Interviewer: The target is a bacterial CAP domain-containing protein.

Target sequence: MSQVVTARGITYRKDDLMALINAKRISNGVSPLKYNQQLNQAAQQKAEDMSKNNYFSHVSPIDGTKWSNFIESSGYNYVEAGENLANGFDNPNEMVESWMDSPTHRQNIVSKGMKETGFGIALGKLDETPTVFVVQVFGRENN

Starting minibinder: MERVLEVPRDESRGNGIERAIEAFDRLVRMIEAEYGDDFEIIAFKIVIDEDKITIRIEFVPRRRR

Computed backbone of the complex, before any changes:
């Protein structure tokens, strides 16, 4: 057994999140999502925005910016898009399980229409509480 | 690309997470000083030990799309 558990470690990697999400899709009979750099940029900017501005919501309370505005600014021309948010999970597996237990979050993860995805990760505080912000954005472009 | 920051920890000053956030922010600022806003964090790892906190950030260049 590693002493990391007793030493309190936090590890997030976007590749690990991708693998966890696609494992859930495959087990639900849906084809895996493909990584998209523009969606990844949008998700990362959202995570950093929440961390910098001390909020947790799909819409910025500071200036009304919506999560979809980050996607539009990245240049991704979507016909469908979605966003899942999480905070306060030190363990990525537990976070993904929590999303799968939530009907609205699960719906994005197992959507047959979504083809591409990206992730954002940021460490910060929400109010006075240390937290990890995680954003997943989902999309399909007009072909 | 990867940058690592190790900072001392006083175990008597709590569980170390506040100190870890400060160290993380410092490491991000050090990366920003080198690369401006032309990078994206793709992974991080934080380990809080009795006498030290270690922050590891992996990042890649950010490109116009």

All structures and binding effects here are computed predictions, not measurements.

What happens on changing the binder's glutamate 40 to glutamine and isoleucine 42 to glutamate?

Designer: Glu40 starts with a salt bridge to target Lys14 and hydrogen bonds to Gln37 and Asn40, while Ile42 pairs with Lys14 backbone to backbone. The mutant is a better predicted binder and becomes the running best. Gln40 only grazes the target, but Glu42 keeps the backbone bond and takes over the links to Lys14 and Asn40. Binder Ile41 also meets target Ile121. Either mutation could be responsible.

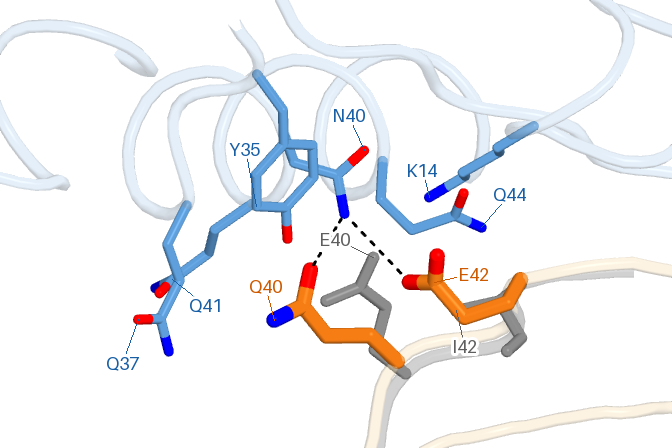
Glutamate 40 to glutamine and isoleucine 42 to glutamate, with old side chains gray, new ones orange, and target residues including Lys14 and Asn40 blue. Only one of the repeated predictions is pictured each time, with dashes for its possible hydrogen bonds; the discussion ignores those that don't recur across predictions.

Interviewer: And isoleucine 17 to methionine, in the helix?

Designer: Ile17 rests against target Pro130. This mutation is expected to enhance affinity and is kept. Methionine also reaches target Arg8 and Ile10, probably because it is longer and more flexible.

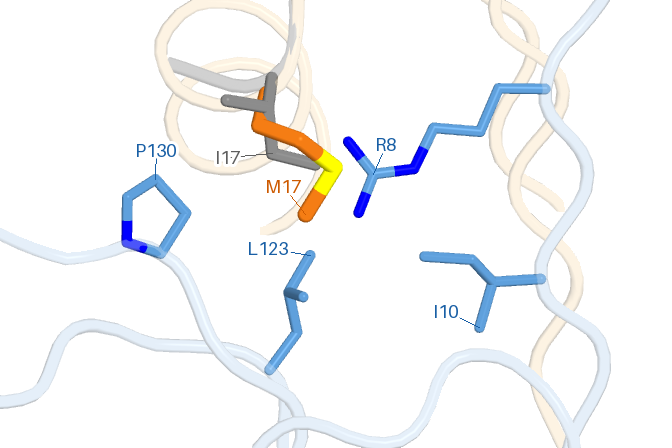
Isoleucine 17 to methionine, beside target Arg8, Ile10 and Pro130.

Interviewer: What about returning glutamine 40 to glutamate?

Designer: Gln40 lightly brushes the target around Asn40. Predicted binding is about the same, so glutamine stays. Glu40 lies against target Gln41, and binder Glu42 loses its salt bridge. This suggests the earlier gain comes from Glu42, though not simply from that bridge.

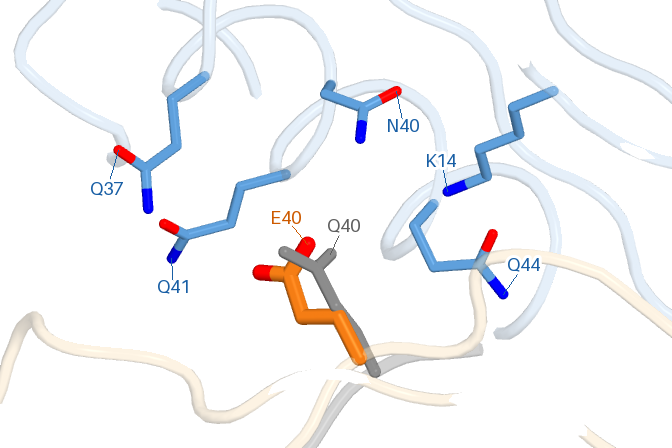
Glutamine 40 to glutamate, near target Lys14, Asn40 and Gln41.

Interviewer: Phenylalanine 24 to leucine, with arginine 65 to glutamate?

Designer: Phe24 leans from the helix onto target Leu123; Arg65, in a loop, has no stable contact. The mutant is a far poorer predicted binder and is dropped. It cannot be placed reliably on the target, so contacts offer no explanation.

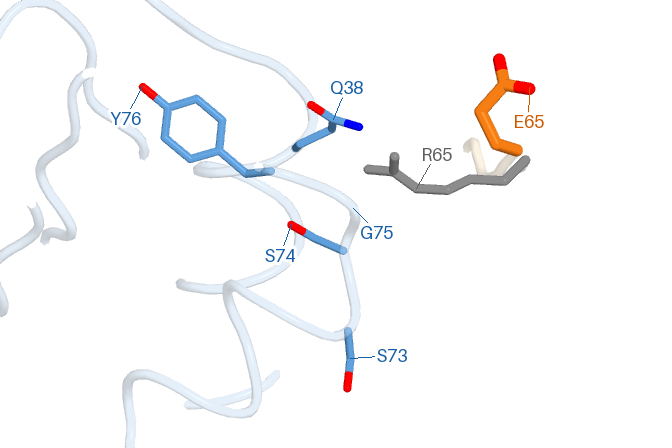
Arginine 65 to glutamate, with target Gln38, Ser74 and Tyr76.

Interviewer: Isoleucine 41 to alanine, plus valine 47 to methionine?

Designer: Both lie in the second strand. Ile41 touches target Ile121 and bonds through its backbone to Lys14; Val47 skims target Arg8 and Gly9. The pair is predicted to bind more weakly and is discarded. Met47 meets Gly9, but Ala41 misses Ile121, and binder Lys45 leaves target Thr11. The lost hydrophobic packing may outweigh the gain.

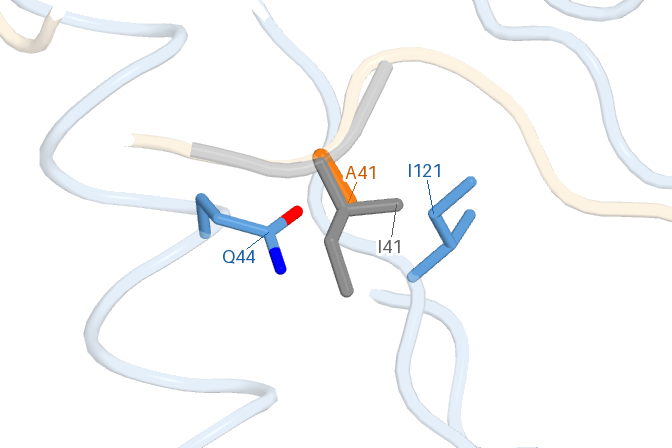
Isoleucine 41 to alanine, beside target Gln44 and Ile121.

Interviewer: How about phenylalanine 44 to leucine and isoleucine 46 to tyrosine?

Designer: Phe44 nestles among target Tyr12, Ile121, Ala122 and Val132, and Ile46 contacts target Leu123. Their backbones pair with the target's strand. Together the mutations are expected to reduce affinity sharply, and neither is kept. No dependable bound structure emerges; disrupted hydrophobic packing is one possible cause.

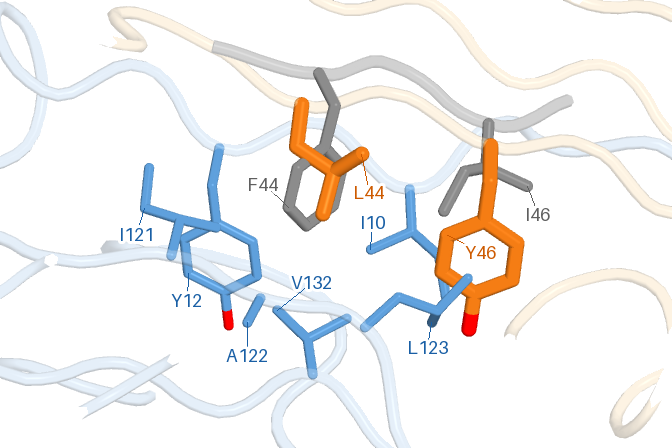
Phenylalanine 44 to leucine and isoleucine 46 to tyrosine, with target Tyr12, Ile121 and Leu123.

Interviewer: Glutamate 58 to phenylalanine, in the third strand?

Designer: Glu58 forms a salt bridge with target Arg13. The mutant is a poorer predicted binder, so glutamate remains. Phe58 finds no lasting contact, apparently leaving nothing to replace the charge pair.

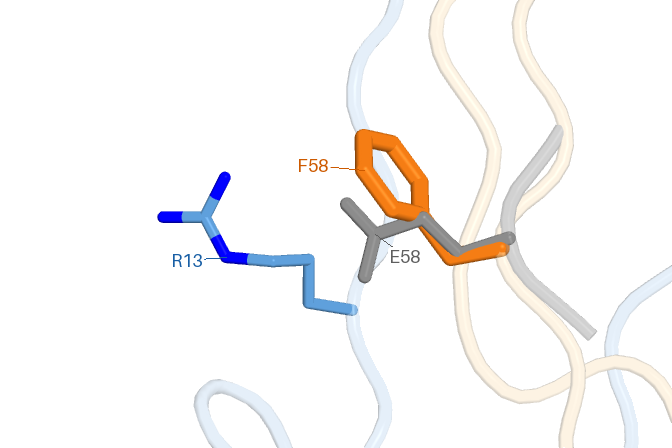
Glutamate 58 to phenylalanine, beside target Arg13.

Interviewer: What does isoleucine 48 to arginine do?

Designer: Ile48 lies against target Arg8, their backbones hydrogen-bonded. This mutant is predicted to bind much more weakly and is set aside. Arg48 loses the backbone bond and hardly reaches Arg8, which also parts from binder Met17. Repulsion between the arginines may loosen this end of the strand.

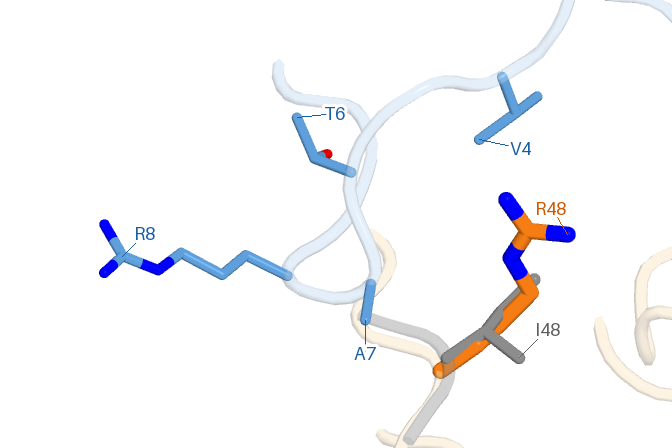
Isoleucine 48 to arginine, near target Ala7 and Arg8.

Interviewer: And phenylalanine 44 to isoleucine?

Designer: The ring occupies the target's patch around Tyr12 and Val132. Replacing it is expected to reduce affinity, so it stays. Ile44 keeps the backbone bond but packs only against target Ile121, while binder Ile41 and Glu42 lose contacts. The smaller, branched side chain probably underfills the patch.

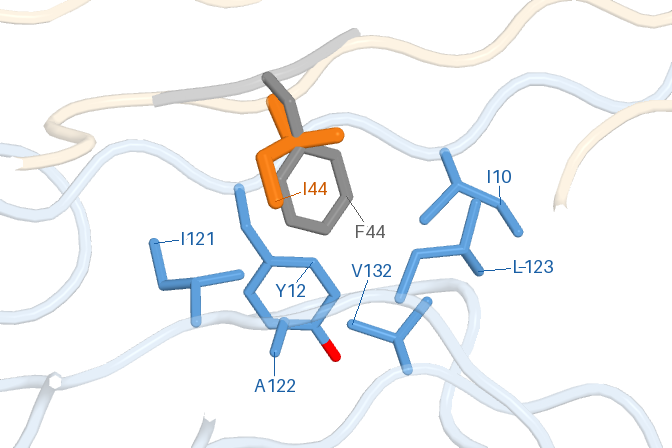
Phenylalanine 44 to isoleucine, among target Tyr12, Ile121, Ala122 and Val132.

Interviewer: Glutamate 11 to arginine?

Designer: Glu11 sits in a loop with no regular target partner. Predicted affinity hardly moves, and the running best stands. Arg11 finds no partner either, presumably why reversing the charge matters little.

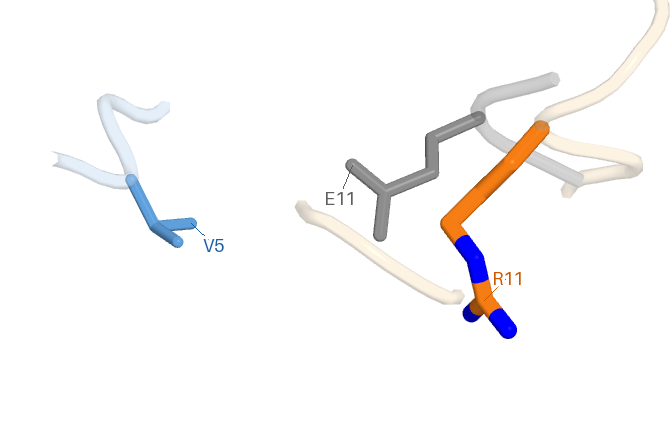
Glutamate 11 to arginine, with target Val5.

Interviewer: Isoleucine 21 to valine, together with isoleucine 46 to phenylalanine?

Designer: From the helix, Ile21 covers target Leu123, Gly124, Lys125 and Pro130; Ile46 shares Leu123. The mutant is a comparable predicted binder and is not adopted. Val21 gives up Lys125, while Phe46 gains target Ile10 as binder Met17 loses it. Gains and losses may cancel.

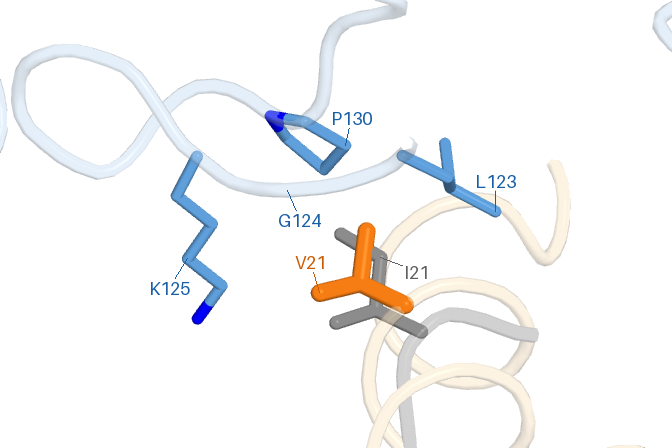
Isoleucine 21 to valine, beside target Leu123, Lys125 and Pro130.

Interviewer: What about phenylalanine 24 to tyrosine?

Designer: Phe24 touches target Leu123. With tyrosine the design is predicted to bind more tightly, making it the running best. The ring still meets Leu123, so the contacts do not explain the added hydroxyl's benefit.

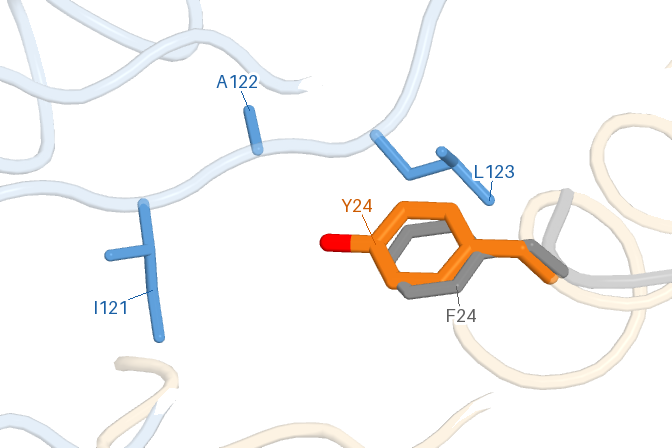
Phenylalanine 24 to tyrosine, near target Ile121, Ala122 and Leu123.

Interviewer: Glutamine 40 to glutamate again, now with alanine 43 to isoleucine?

Designer: Gln40 skirts the target's helix, and Ala43 sits against target Arg13. A large drop in affinity is expected, and both mutations are left behind. The binding geometry is uncertain. Since Glu40 alone makes little difference earlier, the likelier cause is bulky Ile43 crowding Arg13.

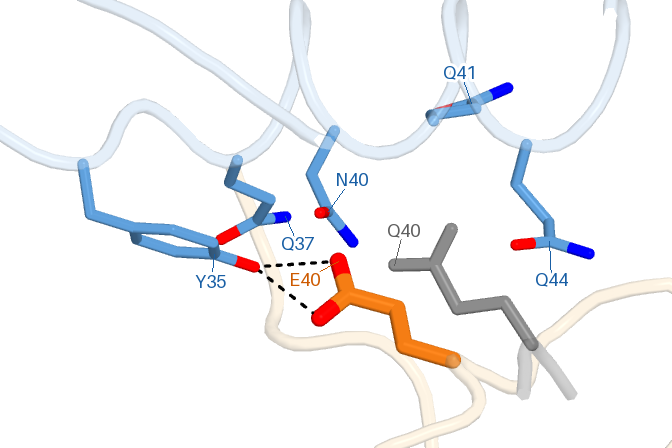
Glutamine 40 to glutamate, with target Asn40, Gln41 and Gln44.

Interviewer: Phenylalanine 44 to isoleucine, combined with glutamate 58 to tyrosine?

Designer: Phe44 fills the patch by target Tyr12, and Glu58 pairs with target Arg13. This is a much poorer predicted binder, so the running best holds. Ile44 touches target Ile121 and Leu123 but loses the ring's other packing, Tyr58 only grazes Arg13, and binder Glu42 loses its salt bridge. The losses probably add up.

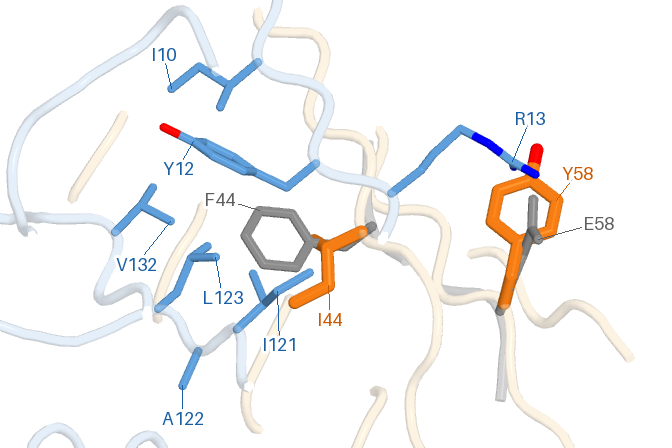
Phenylalanine 44 to isoleucine and glutamate 58 to tyrosine, with target Tyr12, Arg13 and Ile121.

Interviewer: And lysine 45 to leucine with valine 47 to glutamine?

Designer: Lys45 rests on target Thr11, and Val47 brushes target Ala7, Arg8 and Gly9. The pair is expected to enhance affinity and joins the running best. Both new residues touch the target only lightly, so contacts leave the gain unexplained. Removing a positive charge beside an arginine-bearing target strand might help, but neither mutation is tested alone.

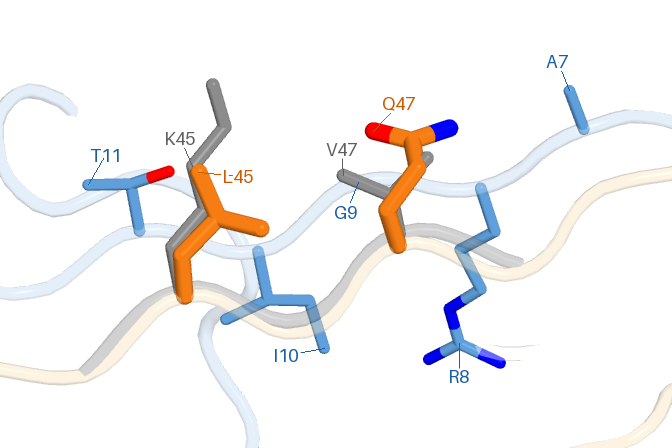
Lysine 45 to leucine and valine 47 to glutamine, along target Ala7 through Thr11.

Interviewer: Glutamate 50 to lysine?

Designer: Loop residue Glu50 has no persistent target contact. Predicted binding is essentially unchanged, and glutamate stays. Lys50 is equally unengaged, which likely explains the indifference.

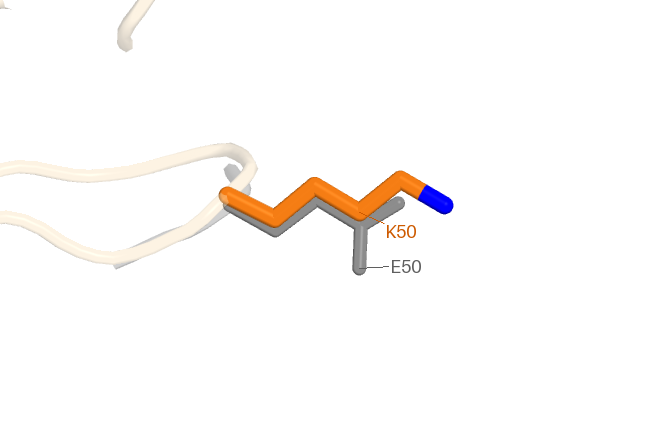
Glutamate 50 to lysine, with no target residue close enough to show.

Interviewer: Which design is best overall?

Designer: It carries Met17, Tyr24, Gln40, Glu42, Leu45 and Gln47, and is predicted to bind far more tightly than the start, with a confidently modelled interface.

Final sequence: MERVLEVPRDESRGNGMERAIEAYDRLVRMIEAEYGDDFQIEAFLIQIDEDKITIRIEFVPRRRR

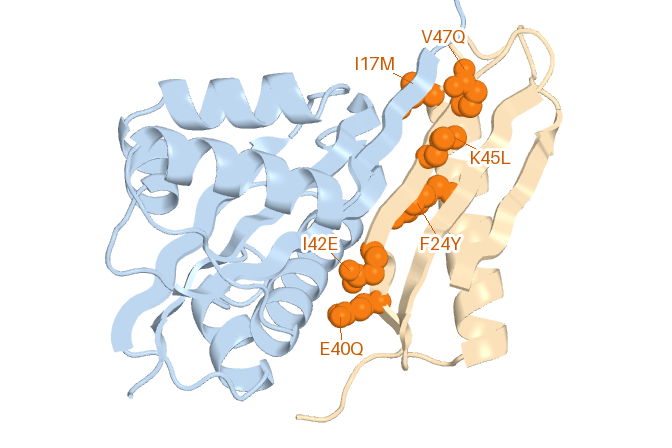
The final complex, with the target pale blue, the binder pale orange and changed side chains as orange spheres.

Interviewer: So what does this target want from a binder?

Designer: The predictions favor a strand whose backbone at positions 42, 44, 46 and 48 pairs with target Lys14, Tyr12, Ile10 and Arg8. Hydrophobic side chains back it up, with aromatic Phe44 in the central patch, supported by Ile41, Ile46 and Ile48. From the helix, long Met17, aliphatic Ile21 and aromatic Tyr24 cover the surface around target Pro130 and Leu123. Acidic Glu18, Glu42 and Glu58 meet target Lys125, Lys14 and Arg13, respectively.

They disfavor a smaller aliphatic residue at binder position 44, arginine at 48, aromatics at 58 and probably bulk at 43. Reversing the charge at loop position 11 or 50 offers no predicted benefit.